Student: The target is the DUF4296 domain-containing protein from unclassified Candidatus Cardinium: MKKYTTLFFTLLFLGIGKLEPIASTTTKATPKVINEILFVNILRDIELLNAWIANKNLPKETADIVYAQHYQAILSLYQVDQKKFEESIAFYLKHSLERATKVYEQTSIAIEALL

The starting binder is this nanobody: QVQLVESGGGLVQAGGSLRLSCAASGFTISDSFVYWYRQAPGKEREWVAAISPGDDDTRYADSVKGRFTISRDNAKNTVYLQMNSLKPEDTAVYYCNVATLRVFGGFDDYWGQGTQVTVSA

Predicted starting complex, target first:
Amino acid sequence: MKKYTTLFFTLLFLGIGKLEPIASTTTKATPKVINEILFVNILRDIELLNAWIANKNLPKETADIVYAQHYQAILSLYQVDQKKFEESIAFYLKHSLERATKVYEQTSIAIEALL
Amino acid sequence: QVQLVESGGGLVQAGGSLRLSCAASGFTISDSFVYWYRQAPGKEREWVAAISPGDDDTRYADSVKGRFTISRDNAKNTVYLQMNSLKPEDTAVYYCNVATLRVFGGFDDYWGQGTQVTVSA
């Protein structure tokens, strides 16, 4: 049984992470972002989803729908809501070069560990 | 242990119908995204149809829209591909495919062994 057999490891910037407005003055609740290890695991699975979609030979419109459905399934598996994940994208990938570099390196390592 | 077993292929005249089955064991098909692919001799494998978890969202390649219907029978843990108005260009080995999320990371991508469909002119 073959899975991931011809995967090309490519770190991709997620196009879904538009800079969100800073709404950090809201309630004193849980941390604004998810922890780094969890974020890396989700990003790893999203990168693997991208590679998997590339191998499915789907028309663009169908590929986008399938991607969105699997993306939501990944977030549900880790019990992370989309707003908090988008805030985490901004924190880890868009607001600090140092954090982005570390996270991408850790994501690459996490991908290799599954292959 | 996950298994996918396709059946229902065969030889049919153009204009005829066949129903393919993909029987799943080792997981619950209603929780999974299920795809049908086909591969004709000398051609790349091409996507045919998809069904999302739950029963409400089905998608089809343009070449089969209106002729093929994907469906799921949760009681039998089986996905079907009803193929009507068959054409010689539908001749191929048909595969079902399931992608499942792993609890500890990544995807498992399962394929059946395929079933031959031959449509004579």
């Amino acid at each position: 049984m073959k899975k991931y057999t011809t995967l090309f490891f490519t770190l991709l910037f997620l196009g879904i992470g538009k800079l969100e407005p800073i709404a950090s003055t809201t309630t004193k609740a849980t941390p604004k972002v998810i922890n780094e290890i969890l974020f890396v695991n989700i990003l790893r699975d999203i990168e693997l989803l991208n590679a998997w979609i590339a191998n499915k030979n789907l028309p663009k419109e169908t590929a986008d729908i399938v991607y969105a459905q699997h993306y939501q399934a990944i977030l549900s598996l880790y019990q992370v809501d989309q707003k908090k994940f988008e805030e985490s994208i901004a924190f880890y990938l868009k607001h600090s070069l140092e954090r982005a570099t570390k996270v991408y390196e850790q994501t690459s390592i996490a991908i290799e560990a599954l292959l | 242990q996950v298994q996918l077993v396709e059946s229902g292929g065969g030889l049919v005249q153009a204009g005829g119908s066949l129903r393919l089955s993909c029987a799943a064991s080792g997981f619950t098909i209603s929780d999974s995204f299920v795809y049908w692919y086909r591969q004709a001799p000398g051609k790349e494998r091409e996507w045919v149809a998809a069904i999302s978890p739950g029963d409400d969202d089905t998608r089809y390649a343009d070449s089969v829209k209106g002729r093929f219907t994907i469906s799921r029978d949760n009681a039998k843990n089986t996905v079907y591909l009803q193929m009507n108005s068959l054409k010689p260009e539908d001749t191929a080995v048909y595969y079902c495919n399931v992608a499942t999320l792993r609890v500890f990371g990544g995807f498992d991508d399962y394929w059946g062994q395929g079933t031959q469909v031959t449509v004579s002119a």

Tutor: Every structure and binding outcome here comes from computation, not experiment.

Student: Binder R102 grazes target Y4, L77 and L114. Does binding survive R to E at position 102 intact?

Tutor: No, predicted binding weakens. No reliable pose emerges, so blaming the charge reversal is only an inference.

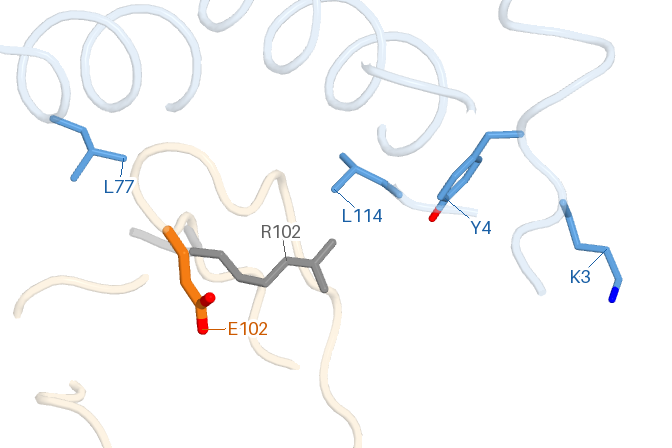
R to E at position 102, with the old side chain gray, the new orange, and target Y4, L77 and L114 blue. In every panel, a dashed line is a polar contact in that particular model; the text counts only contacts that most of the models share.

Student: Binder D109 hydrogen-bonds to and rests against target W52 and salt-bridges K56; binder Y110 has no steady contact. Should I expect D to Y at position 109 with Y to I at 110 to boost binding?

Tutor: No, expect a steep decline, with no dependable pose. Losing the aspartate's polar bonds is a plausible cause.

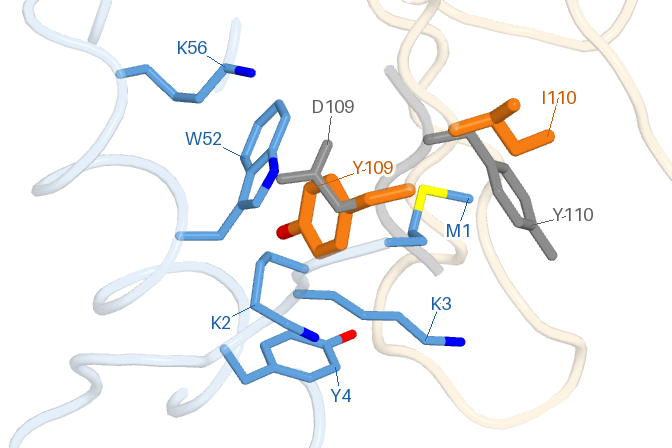
D to Y at position 109 and Y to I at 110, overlaid on the incumbent's pose near target W52 and K56.

Student: Binder Y35 touches target W52 and V66 and hydrogen-bonds to H70; binder F104 brushes target R44 and L114. Explain what Y to F at position 35, F to V at 104 and D to W at 109 do to binding.

Tutor: They severely impair predicted binding, leaving the pose uncertain. Removing the hydroxyl or the carboxylate could be responsible.

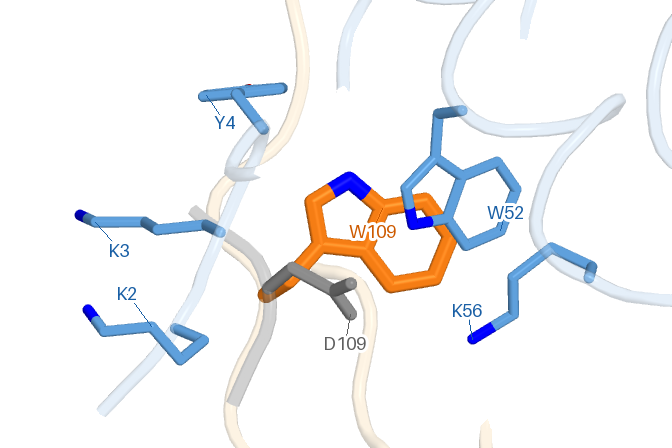
D to W at position 109, overlaid on the incumbent's pose near target W52 and K56.

Student: Binder F33 lies against target Q69 and H70. Does F to Y at position 33, with R to K at the peripheral 102, tighten or loosen the modelled complex?

Tutor: Neither appreciably, so the incumbent stays. Y33 adds target V66 and a hydrogen bond to Q69, perhaps offset by packing lost elsewhere.

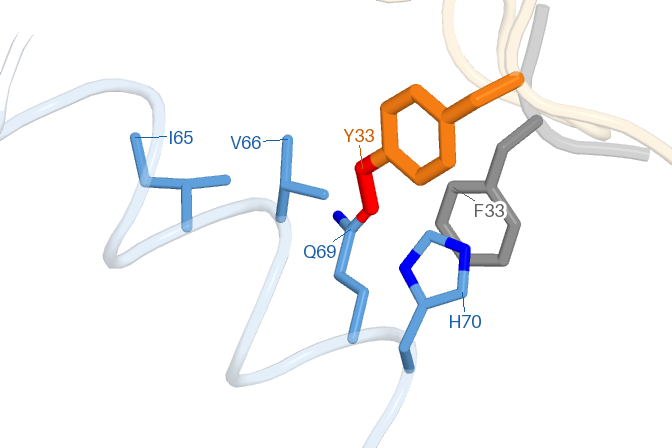
F to Y at position 33, beside target V66, Q69 and H70.

Student: Binder V103 has no steady partner. Does V to K at position 103 strengthen the hold?

Tutor: Yes, predicted binding strengthens, and this variant becomes the incumbent. K103 also lacks a steady partner, so contacts don't explain the gain.

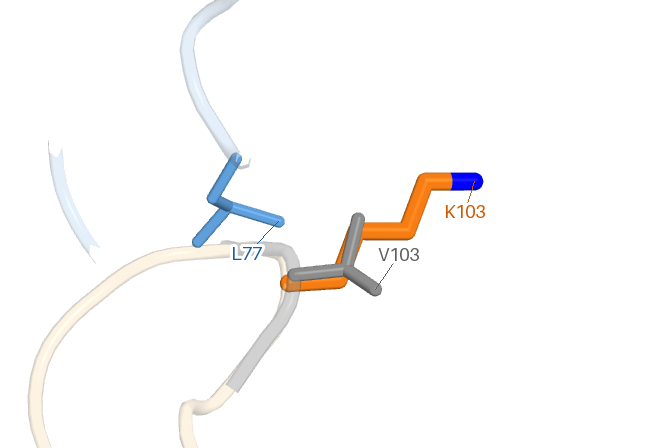
V to K at position 103, near target L77.

Student: Binder S32 makes no lasting contact, while F33 now touches target Q69, H70 and A73. Does binding survive S to K at position 32 with F to I at 33?

Tutor: Yes, it is predicted to improve, and both carry forward. K32 stays unengaged, while I33 trades target A73 for V66. Binder R59 gains target T62 and a salt bridge to E61, while binder D109 loses its bridge. A compact, branched side chain may suit this helix, though neither replacement is isolated.

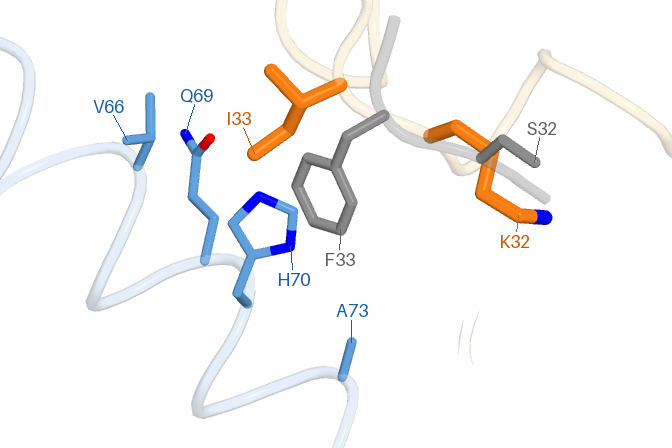
S to K at position 32 and F to I at 33, with target V66, Q69, H70 and A73.

Student: Binder A99 touches target W52; G105 skims target R44, D45, Y78 and L114; F107 meets target L48, L49 and W52. Should I expect a boost from A to L at position 99, G to R at 105 and F to I at 107?

Tutor: Yes, a boost is predicted, and all three join the incumbent. L99 reaches target H70 as well as W52, I107 keeps both leucines, and R105 only grazes the surface. Binder K103 now contacts target L77 and Y78, and binder D57 bonds to target Q69, though some contacts disappear, including the E61 bridge. Redistributing hydrophobic bulk may improve the fit.

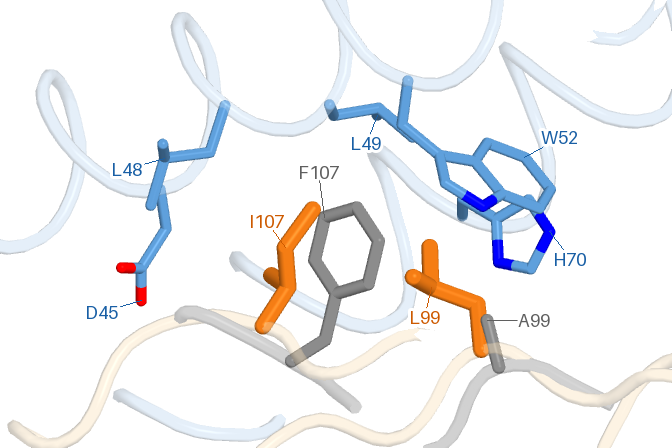
A to L at position 99 and F to I at 107, with target L48, L49, W52 and H70.

Student: Binder R59 lies along target T62 and I65, and D109 still bonds to target W52. Explain what R to G at position 59 with D to V at 109 does.

Tutor: The pair greatly impairs modelled binding and yields no trustworthy pose. Glycine has no side chain to pack and valine's cannot hydrogen-bond; either may matter.

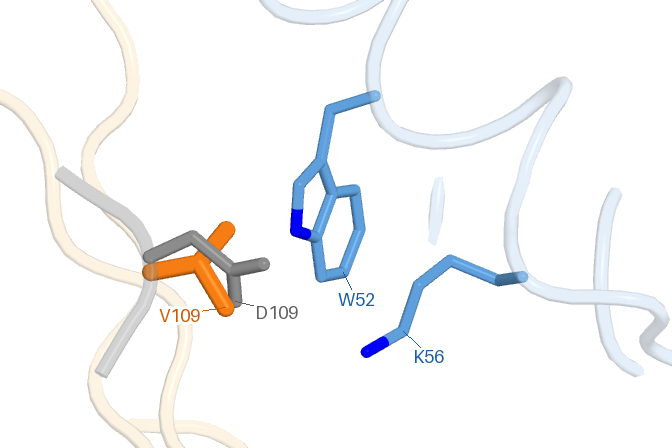
D to V at position 109, overlaid on the incumbent's pose near target W52 and K56.

Student: Binder I33 contacts target V66, Q69 and H70, and I107 covers target L48 and L49. Do I to F at position 33 and I to D at 107 tighten or loosen the modelled complex?

Tutor: They loosen it sharply. The pose shifts and neither position keeps steady contact, perhaps because a charge is costly to bury against leucines.

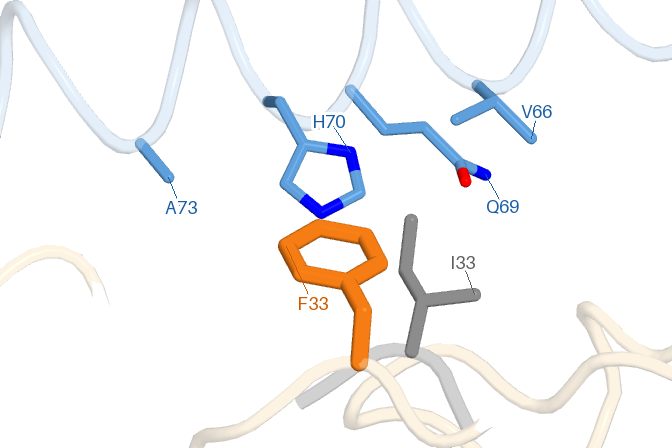
I to F at position 33, with target V66, Q69, H70 and A73.

Student: Do R to W at position 59, by target T62 and I65, and D to M at 109, by target W52, strengthen the hold?

Tutor: No, predicted binding gets much weaker, without a credible pose. The missing aspartate is again a suspect, as is tryptophan's bulk.

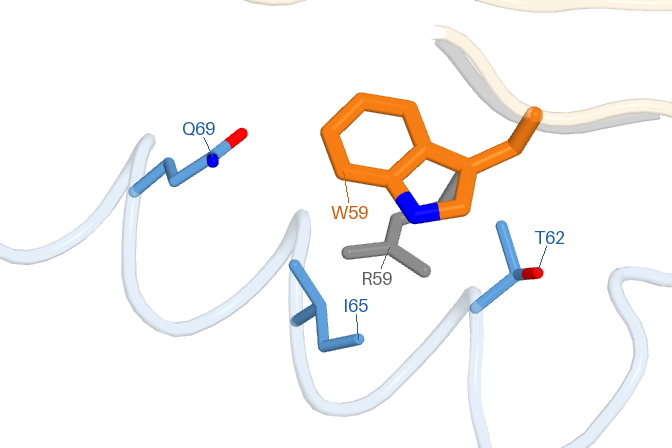
R to W at position 59, overlaid on the incumbent's pose near target T62, I65 and Q69.

Student: Binder S52 hydrogen-bonds to target Q69, which binder I33 also touches, and K103 meets target L77 and Y78. Does binding survive I to F at position 33, S to N at 52 and K to P at 103?

Tutor: No, it weakens greatly in the model. F33 swaps target V66 for A73, while N52 and P103 keep their partners. Contacts explain little; proline might constrain the loop.

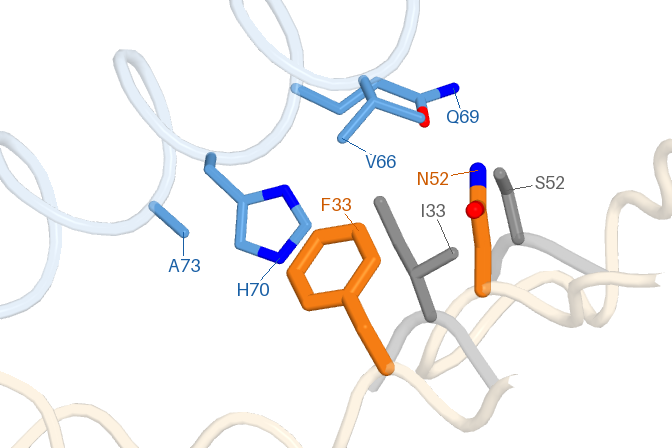
I to F at position 33 and S to N at 52, near target V66, Q69, H70 and A73.

Student: Binder G106 lightly touches target R44, D45, L48 and L114. Should I expect G to T at position 106 to boost binding?

Tutor: No, expect a large decline. T106 settles against target L114, while binder Y35 loses target V66. The loop may need glycine's smallness or flexibility.

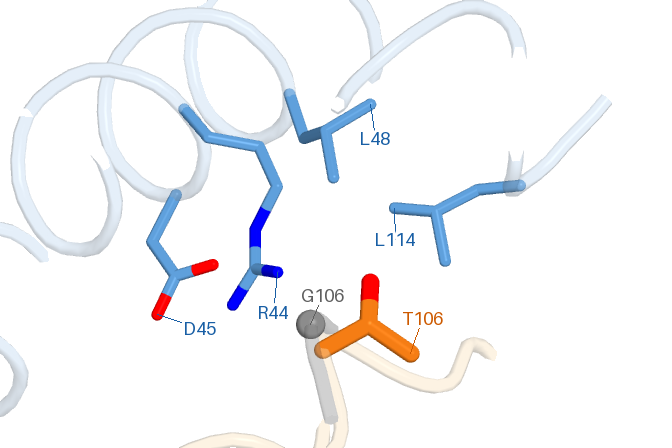
G to T at position 106, among target R44, D45, L48 and L114.

Student: Binder Y35 engages target W52, V66 and H70. Explain what Y to R at position 35 does to binding.

Tutor: It impairs predicted binding. The binder sits differently and R35 finds no steady partner, suggesting that tyrosine's ring and hydroxyl help set the pose.

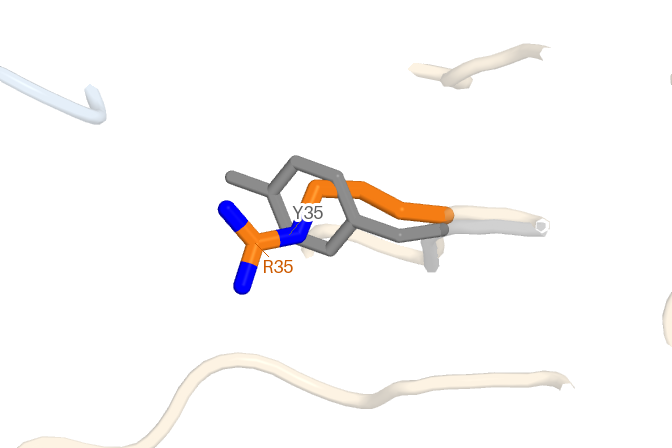
Y to R at position 35, with the old binder overlaid on the new pose.

Student: Does I to Q at position 33, against target V66, Q69 and H70, tighten or loosen the modelled complex?

Tutor: It loosens it greatly. Q33 keeps target H70 and hydrogen-bonds to Q69, but drops V66, and binder D57 loses its own Q69 bond. Nonpolar packing seems more valuable here.

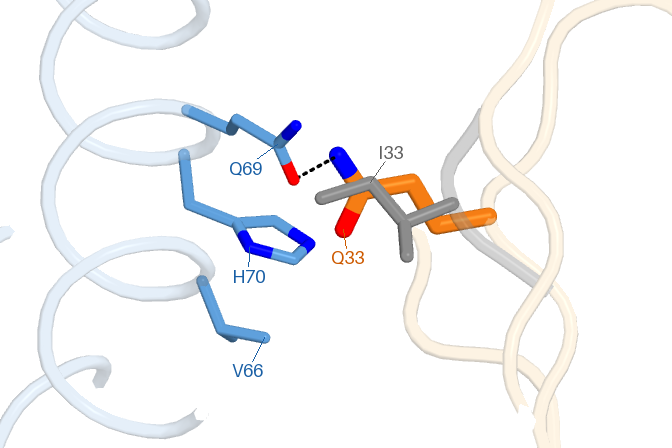
I to Q at position 33, beside target V66, Q69 and H70.

Student: Binder S52 bonds to target Q69, and R102 skims target L77 and Y78. Do S to D at position 52 and R to S at 102 strengthen the hold?

Tutor: No, computed binding is far weaker. D52 keeps the bond, but binder D57 loses its own, possibly through repulsion between the acids. S102 grazes only target L77, and binder F104 loses its contact with target N41 and backbone bond to Y78. Either replacement could be responsible.

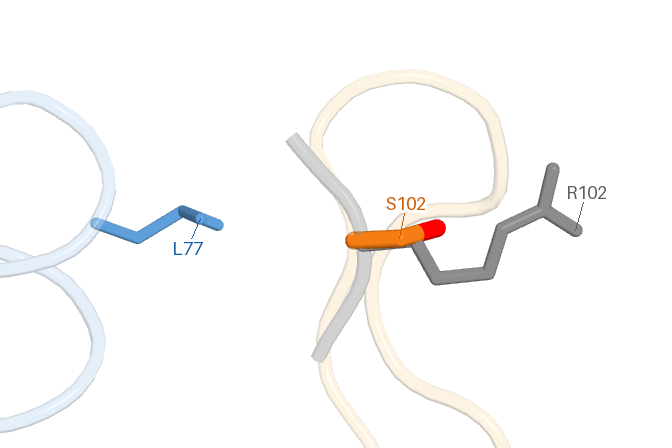
R to S at position 102, near target L77.

Student: Does binding survive R to E at position 59, where arginine lies along target T62 and I65?

Tutor: No, predicted binding falls steeply. E59 keeps only T62, and binder D57 loses its bond to target Q69. Glutamate is shorter and may be repelled by target E61.

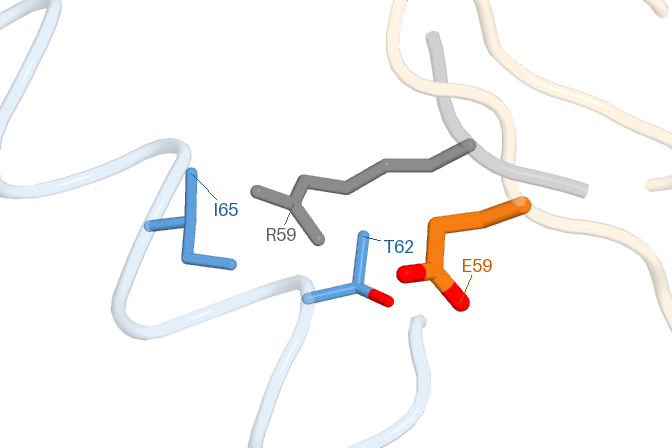
R to E at position 59, beside target T62 and I65.

Student: Binder L99 touches target W52 and H70, and D109 bonds to that tryptophan. Should I expect a boost from L to Y at position 99 with D to V at 109?

Tutor: No, expect a severe decline and no settled pose. Crowding by tyrosine or the lost hydrogen bond could explain it.

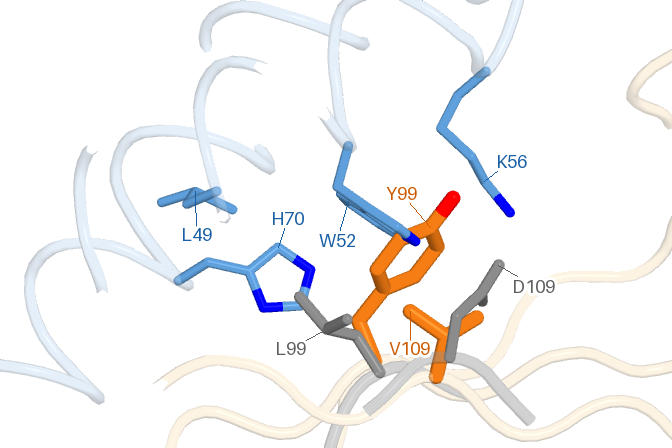
L to Y at position 99 and D to V at 109, overlaid on the incumbent's pose near target W52, K56 and H70.

Student: Binder F104 rests on target N41 and Y78, R59 on target T62 and I65, and I107 on target L48 and L49. Explain what R to L at position 59, F to H at 104 and I to D at 107 do.

Tutor: They heavily impair predicted binding, and the pose is unresolved. Aspartate facing leucines is again a possible cause.

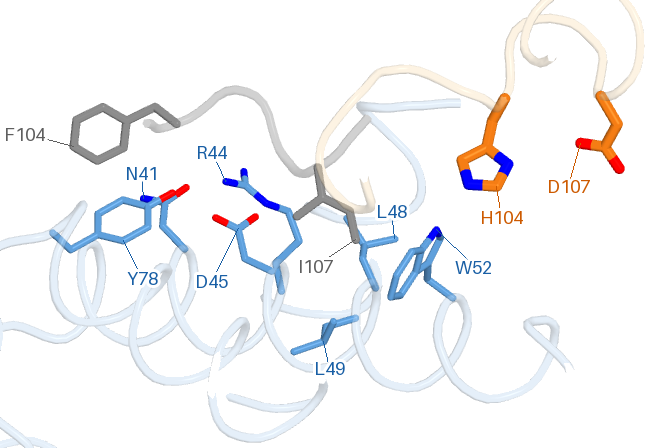
F to H at position 104 and I to D at 107, overlaid on the incumbent's pose near target N41, L48, L49 and Y78.

Student: Which design is best overall?

Tutor: The incumbent carrying K32, I33, L99, K103, R105 and I107 has a confidently modelled interface and far better predicted binding than the start: QVQLVESGGGLVQAGGSLRLSCAASGFTISDKIVYWYRQAPGKEREWVAAISPGDDDTRYADSVKGRFTISRDNAKNTVYLQMNSLKPEDTAVYYCNVLTLRKFRGIDDYWGQGTQVTVSA

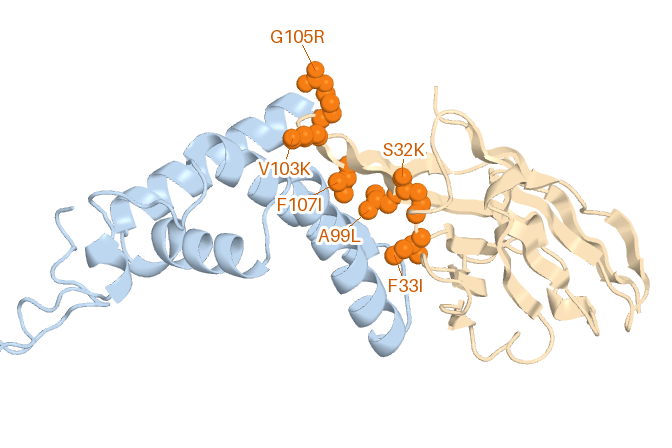
The final complex, with the target pale blue, the binder pale orange and changed side chains as orange spheres.

Student: What does this target want from a binder?

Tutor: The predictions favor aliphatic side chains against its helices: I33 at target V66 and H70, L99 at target W52, and I107 at target L48 and L49, though each arrives with other replacements. They also favor keeping the binder's aromatic Y35, long, positive R59 and K103, and tiny G106. Hydrogen bonds run from binder S52 and D57 to target Q69, and from binder D109 to target W52; every variant lacking D109 fares far worse, although none changes it alone. The predictions argue against glutamine at binder position 33, glutamate at 59 or 102, and probably aspartate at 107.